Nanobody design against an HTH araC/xylS-type domain-containing protein

Target sequence: MQPRPIAETSSPFPSPTQGLDWGNDHHHARIANVLRHMQAHFAEPLDINALADIASMSQSSLHQHFNAVTNASPLQYIKAIRLHRAQHLLSDSQLSVSEAAWEAGYQSLSQFSREYKRLFGDVPSRAVGSVVG

Starting nanobody, numbered sequentially along the chain: QVQLQESGGGLVQAGGSLRLSCAASGNISSFLSMGWYRQAPGKEREFVAGIVVINFPSYADSVKGRFTISRDNAKNTVYLQMNSLKPEDTAVYYCAVSGELGLYNPRDLDYWGQGTQVTVSS

Here is the predicted structure of the unmutated complex.
Amino acid sequence: MQPRPIAETSSPFPSPTQGLDWGNDHHHARIANVLRHMQAHFAEPLDINALADIASMSQSSLHQHFNAVTNASPLQYIKAIRLHRAQHLLSDSQLSVSEAAWEAGYQSLSQFSREYKRLFGDVPSRAVGSVVG
Amino acid sequence: QVQLQESGGGLVQAGGSLRLSCAASGNISSFLSMGWYRQAPGKEREFVAGIVVINFPSYADSVKGRFTISRDNAKNTVYLQMNSLKPEDTAVYYCAVSGELGLYNPRDLDYWGQGTQVTVSS
Repeated sequence: MQPRPIAETSSPFPSPTQGLDWGNDHHHARIANVLRHMQAHFAEPLDINALADIASMSQSSLHQHFNAVTNASPLQYIKAIRLHRAQHLLSDSQLSVSEAAWEAGYQSLSQFSREYKRLFGDVPSRAVGSVVG
Repeated sequence: QVQLQESGGGLVQAGGSLRLSCAASGNISSFLSMGWYRQAPGKEREFVAGIVVINFPSYADSVKGRFTISRDNAKNTVYLQMNSLKPEDTAVYYCAVSGELGLYNPRDLDYWGQGTQVTVSS
């Protein structure tokens, strides 16, 4: 299964780098590349070796600098991307809960529902058609 | 070993604006989720707005379009810009943080600030 990449100019949710100060810091620029890659490939299995290669870092250095920039591990960050993408899909499309979970990169509907509710306060089925007010 | 310092509360007329700040220091792994919660007299503490992994904001329905959360990652400081304030926004506002993804339930937050009073007069 290959996820559909999101075009830079058409993303329905905030850029993963929005609100970060990108100055001339070498570590921030390398991590920004990793974040852009994760945004484009969020539905694929997380591959730490690939992220380390993108950053031109060891895995240990990637984890350290990624945490320093984002206050998160790569796994925590991709969960946030996936959950926010699923929220947009449920609000803005005709997808079922299971279709939105799958499009967001979840392979377990029960895991998706638990994590979604913890973050957003409501079950995913409540979000279907929530744009209609 | 986490310290949270809220500021920016006060008295404001309905329709006015306030900007709250929460400066967080200590173990950076505790700042995965950062949020604002409020408690009015006789009511339970409720979620207002939060931000996870530095750039994914979420809002309670009652404040969407009026409040904006933002974060200065270099200072580990989160801001709540509150516009178009209403008397029902009157409450003590608390900053809280967690090392896990979770904003909605106050019981999921690990560390809490002392709170700052916001009073909106009619």

Every structure and outcome here was computed, and none was measured.

1. The first variant carried I54P in the binder's CDR2, where Ile54 lay against target Leu20 and Thr70. With this mutation, modelled binding dropped sharply, and the starting design remained the parent. The variant could not be placed reliably on the target. Proline restricts the backbone, and the loop, with its other residues unchanged, may not have accommodated that.

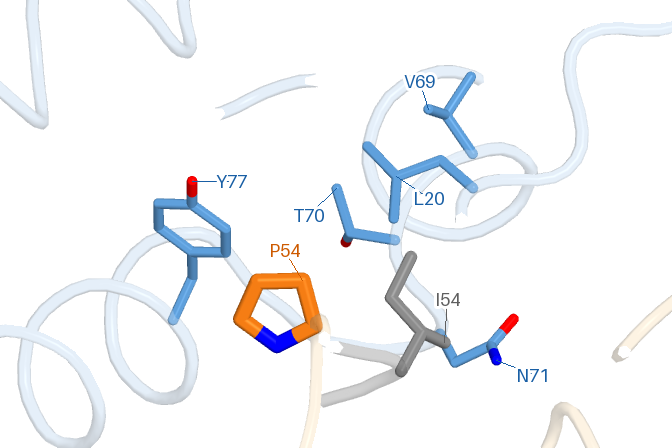
I54P near target Leu20, Thr70 and Tyr77, with the old side chain gray, the new one orange and target residues blue. Each close-up shows one of several predicted models, with close polar atoms joined by dashes; a bond that most other predictions lack is treated as absent in the text.

2. S30R replaced a CDR1 serine that had no persistent contact with the target. The variant showed reduced predicted binding and was dropped. Arg30 only grazed target Asn71, and the binder shifted. Its Ser29 backbone gained a hydrogen bond to that asparagine, but Ile54 left target Leu20, and Asn55 lost hydrogen bonds to target Pro16 and Tyr77. The CDR2 losses probably outweighed the CDR1 gain.

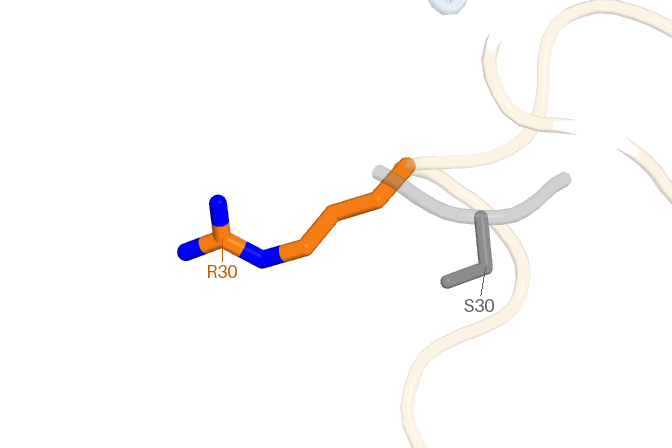
S30R, with the parent laid onto the variant's pose.

3. V53G, I54P and S58N came together in CDR2. Val53 had rested against target Ala72, Tyr77 and Ala80, and Ile54 against Leu20 and Thr70, while Ser58 brushed His84 and Phe120. Swapping in all three left a stronger predicted binder, which became the parent. Gly53 just reached target Thr70, Pro54 contacted Leu20, Thr70 and Tyr77, and Asn58 hydrogen-bonded to His84. Elsewhere, binder Arg71 met target Asn71 and the Gly99 backbone bonded to target Gln76, while binder Asn55, Leu103 and Tyr104 each lost an interaction. A flexible glycine may have made the adjacent proline tolerable, and asparagine reaches farther than serine, but no single mutation could be credited.

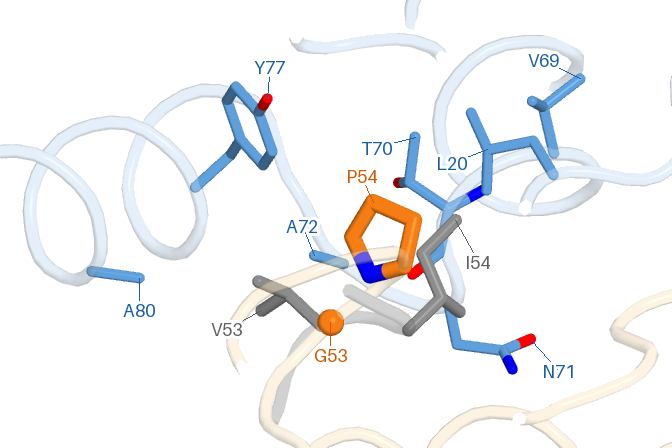
I54P and V53G near target Leu20, Thr70, Ala72, Tyr77 and Ala80.

4. F31M changed a CDR1 phenylalanine that lightly touched target Asn71. Introducing it gave no real shift in computed binding, and the parent was kept. Met31 made the same faint contact, suggesting that the ring contributed little there. The binder's Leu101 backbone lost a hydrogen bond to target Arg118 at no evident cost.

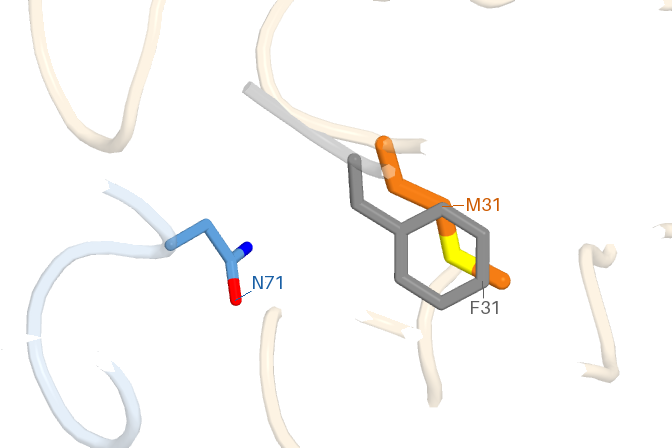
F31M beside target Asn71.

5. I28L and F31Y in CDR1 were combined with L103R in CDR3. The old contacts were all marginal: Ile28 with target Asn67 and Asn71, Phe31 with Asn71, and Leu103 with Arg118 and Leu119. Once these mutations were in the sequence, predicted affinity was much lower, and none was retained. No dependable binding position emerged. Repulsion between binder Arg103 and target Arg118 was plausible, although the CDR1 mutations could not be excluded as causes.

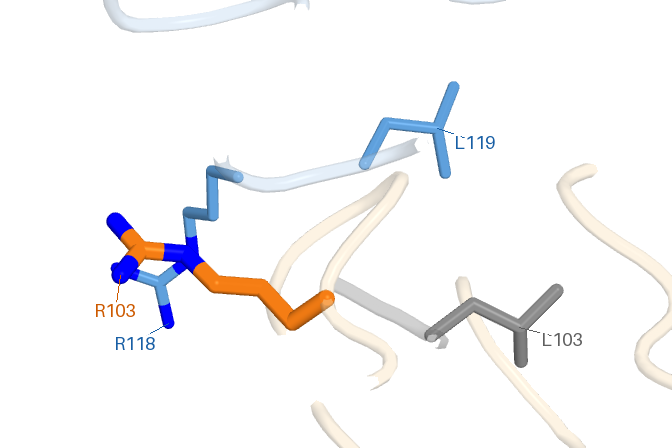
L103R near target Arg118 and Leu119, with the variant laid onto the parent's pose.

6. L101D altered a CDR3 leucine whose side chain lay along target Lys79 and whose backbone bonded to Arg118. When it was tried, modelled binding fell steeply, so Leu101 stayed. The variant's placement was uncertain. An acid might seem to suit a nearby lysine, but leucine probably used the lysine's nonpolar stem, which a short, charged aspartate would cover poorly.

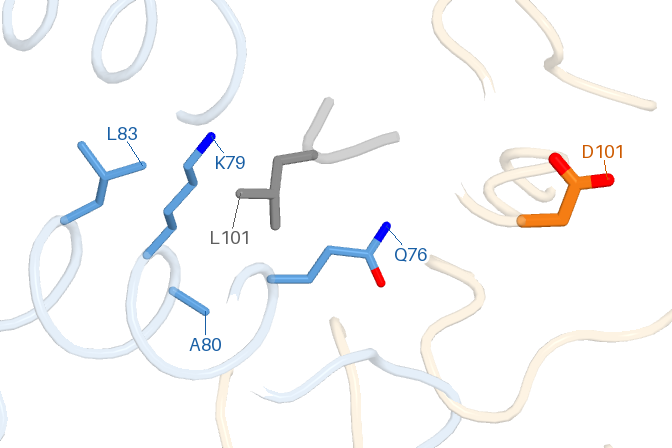
L101D near target Gln76, Lys79, Ala80 and Leu83, with the variant laid onto the parent's pose.

7. Y104K replaced a CDR3 tyrosine that leaned on target Phe120 and shared a backbone-to-backbone hydrogen bond with Leu119. The variant showed greatly reduced predicted binding and was set aside. Lys104 still contacted Phe120, and binder Asn55 picked up target Pro14, but the backbone bond was absent. The aromatic ring may have held this stretch in position as a flexible lysine could not.

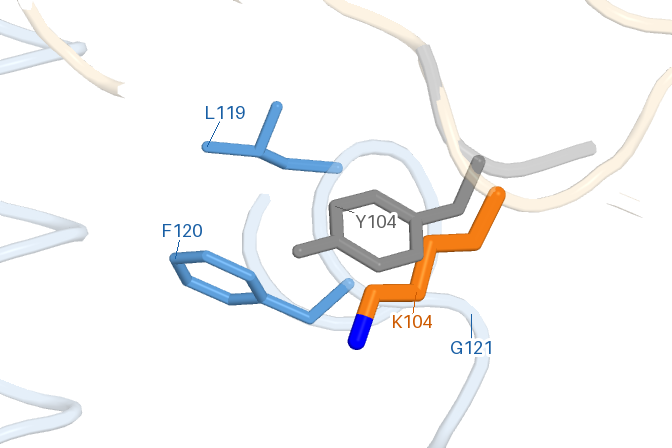
Y104K beside target Leu119, Phe120 and Gly121.

8. G53Y in CDR2 accompanied L101K and G102S in CDR3. Gly53 had skimmed target Thr70, Leu101 had engaged Lys79 and Arg118, and Gly102 had brushed Arg118 and Leu119. Swapping these in left a weaker predicted binder, and the parent stood. The variant bound in a different orientation, with the Tyr53 backbone bonded to target Tyr77, and Lys101 and Ser102 only just reaching the target around Asp25 and His28. Bulk at position 53 or a positive charge near target Lys79 could have disfavored the earlier arrangement.

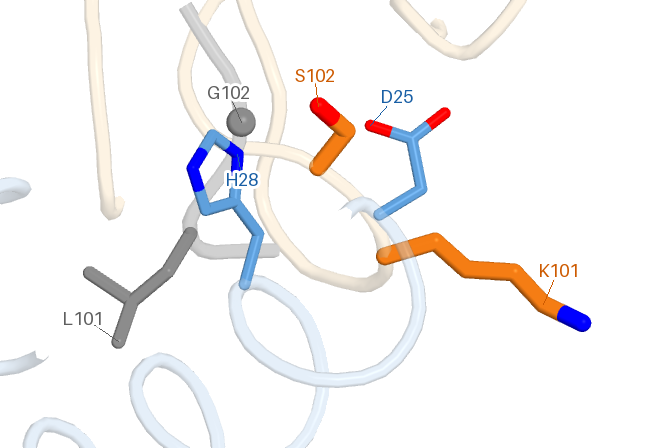
L101K and G102S near target Asp25 and His28, with the parent laid onto the variant's pose.

9. L32I, F56P and L103F changed one residue in each CDR. Leu32 had contacted target Ala72 and Gln76, Phe56 had nestled among Tyr77, Ala80, Ile81 and His84, and Leu103 had grazed Arg118 and Leu119. Introducing the set brought a decline in computed binding, and it was not kept. In a shifted pose, Ile32 retained its partners, CDR1 gained backbone hydrogen bonds to target Asn67 and Asn71, and binder Phe103 and Val52 met target Leu119. However, Pro56 held only target His84, Pro54 left Leu20 and Thr70, and Asn58 lost its hydrogen bond. Removal of the Phe56 ring was a likely cause, though it was not tested alone.

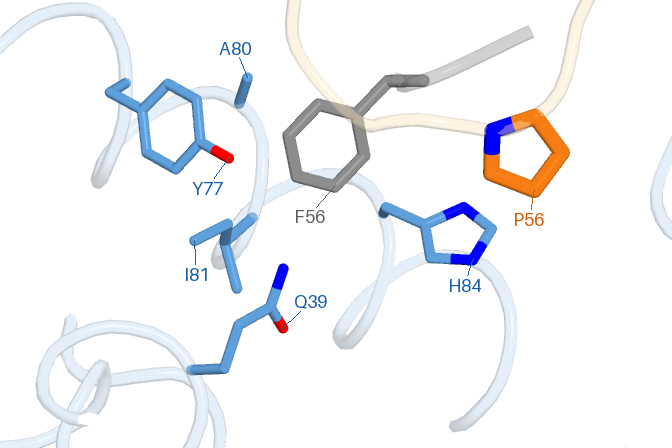
F56P near target Tyr77, Ala80, Ile81 and His84.

10. N58F replaced the CDR2 asparagine that hydrogen-bonded to target His84. With phenylalanine in place, predicted affinity was far lower, and Asn58 was retained. The modelled complex was too uncertain to assign contacts. Phenylalanine's side chain cannot make that bond, and its bulk may also have crowded the site.

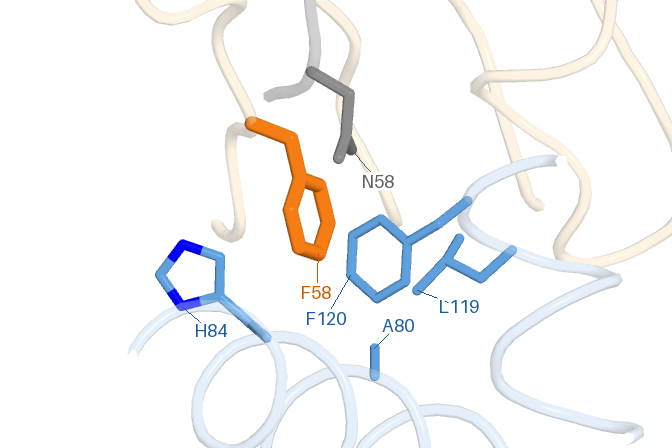
N58F near target Ala80, His84, Leu119 and Phe120.

11. Y104S returned to the CDR3 tyrosine that engaged target Leu119 and Phe120. Trying serine sent modelled binding sharply down, leaving the parent unchanged. No trustworthy arrangement of the complex was found. Together with the lysine result, this suggested that the position needed a broad ring against target Phe120.

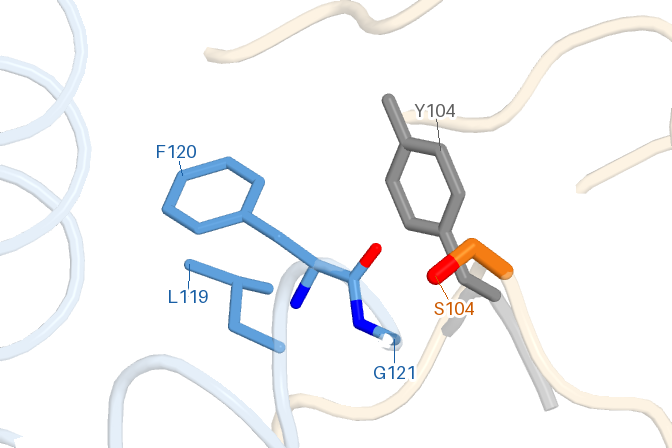
Y104S beside target Leu119, Phe120 and Gly121.

12. E100W changed a CDR3 glutamate in slight contact with target Arg118. The variant showed much weaker predicted binding and was discarded. It had no well-defined position on the target. The faint original contact did not explain so large an effect, though lost charge attraction or a distorted loop might have contributed.

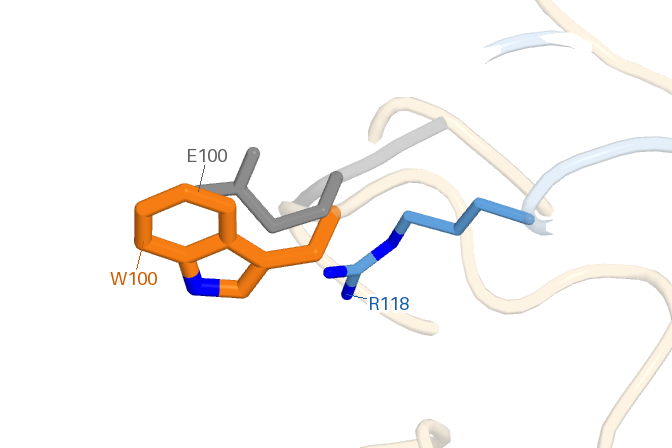
E100W near target Arg118, with the variant laid onto the parent's pose.

13. L32A shortened the CDR1 leucine that sat against target Ala72 and Gln76. Swapping in alanine left a far weaker predicted binder, so Leu32 stayed. The binder could no longer be positioned with confidence. A methyl group was probably too short to fill the space against these target residues.

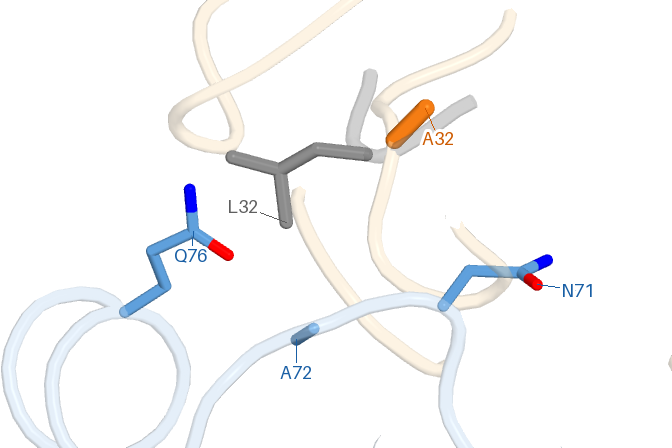
L32A near target Asn71, Ala72 and Gln76, with the variant laid onto the parent's pose.

14. G102E added a side chain in CDR3 where glycine had only brushed target Arg118 and Leu119. Introducing it gave an improvement in computed binding, and this variant became the parent. Glu102 lay against Arg118 and formed a salt bridge with it, while the binder's Leu101 backbone lost its bond to that arginine. Either the charge pairing or the added contact surface could have accounted for the gain.

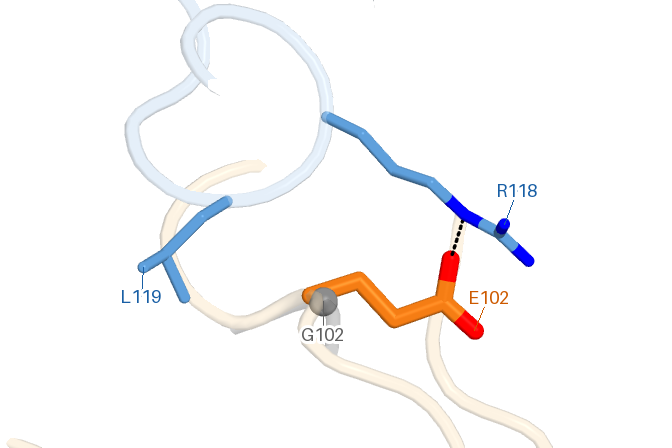
G102E beside target Arg118 and Leu119.

15. P54I restored the original CDR2 residue where proline now contacted target Thr70 and Tyr77. Once isoleucine was back, predicted affinity was about the same, and the parent kept Pro54. Ile54 retained the contact with Thr70 alone. Proline therefore seemed dispensable in this background, and its effect in the first variant probably depended on the surrounding sequence.

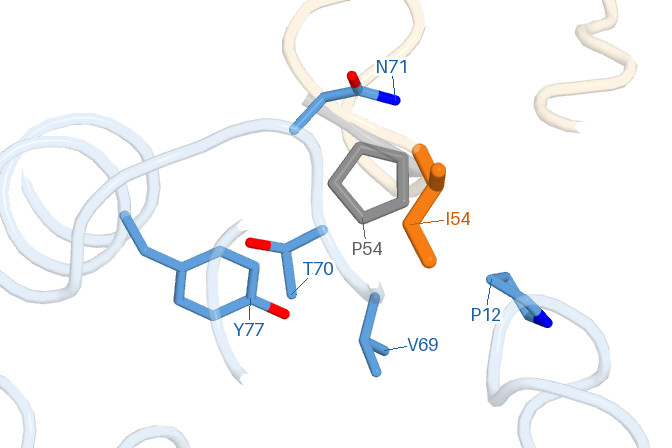
P54I near target Pro12, Thr70 and Tyr77.

16. E102V replaced the CDR3 glutamate that lay against target Arg118 and paired with its charge. When valine was tried, modelled binding rose, and the mutation was kept. Val102 stayed against Arg118 without a salt bridge. Since glutamate improved on glycine and valine improved on glutamate, covering the arginine probably mattered more at this position than matching its charge.

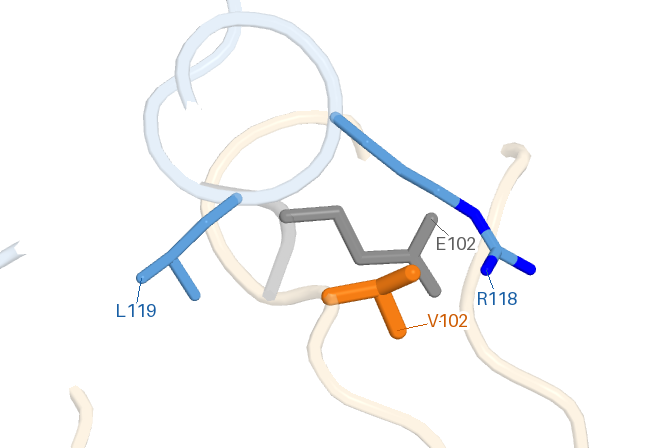
E102V beside target Arg118 and Leu119.

Variant 16 was the best design overall, with far stronger predicted binding than the start. It carried V53G, I54P, S58N and G102V: QVQLQESGGGLVQAGGSLRLSCAASGNISSFLSMGWYRQAPGKEREFVAGIVGPNFPNYADSVKGRFTISRDNAKNTVYLQMNSLKPEDTAVYYCAVSGELVLYNPRDLDYWGQGTQVTVSS

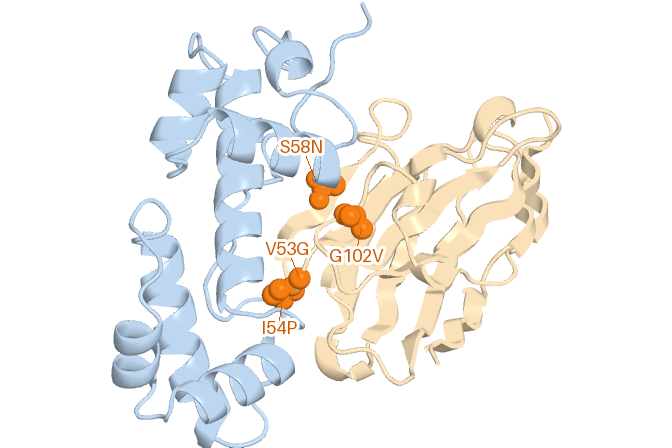
The whole final complex, with the target pale blue, the binder pale orange and side chains that differ from the start as orange spheres.

For this target, the predictions favored nonpolar contacts from all three CDRs. These included a large aliphatic side chain at binder position 32 against target Ala72 and Gln76, and an aromatic ring at 56 among target Tyr77, Ala80, Ile81 and His84. In CDR3, they favored leucine at 101 against target Lys79, Ala80 and Leu119, valine at 102 against Arg118, and tyrosine at 104 against Phe120. With Gly53 and Asn58 present, position 54 accepted either proline or isoleucine.

Polar contacts completed the modelled interface. Binder Asn58 hydrogen-bonded to target His84, Glu100 formed a salt bridge with target Arg118, and framework Asn76 bonded to target Asn71. The backbones of binder Gly99 and Tyr104 bonded to target Gln76 and Leu119, respectively.

The predictions disfavored shrinking binder Leu32, putting a charge at 101, removing the ring at 104, placing large aromatics at 58 or 100, and adding arginine at 30. They also argued against proline at 54 in the otherwise unchanged starting loop and, less certainly, against proline at 56 or arginine at 103.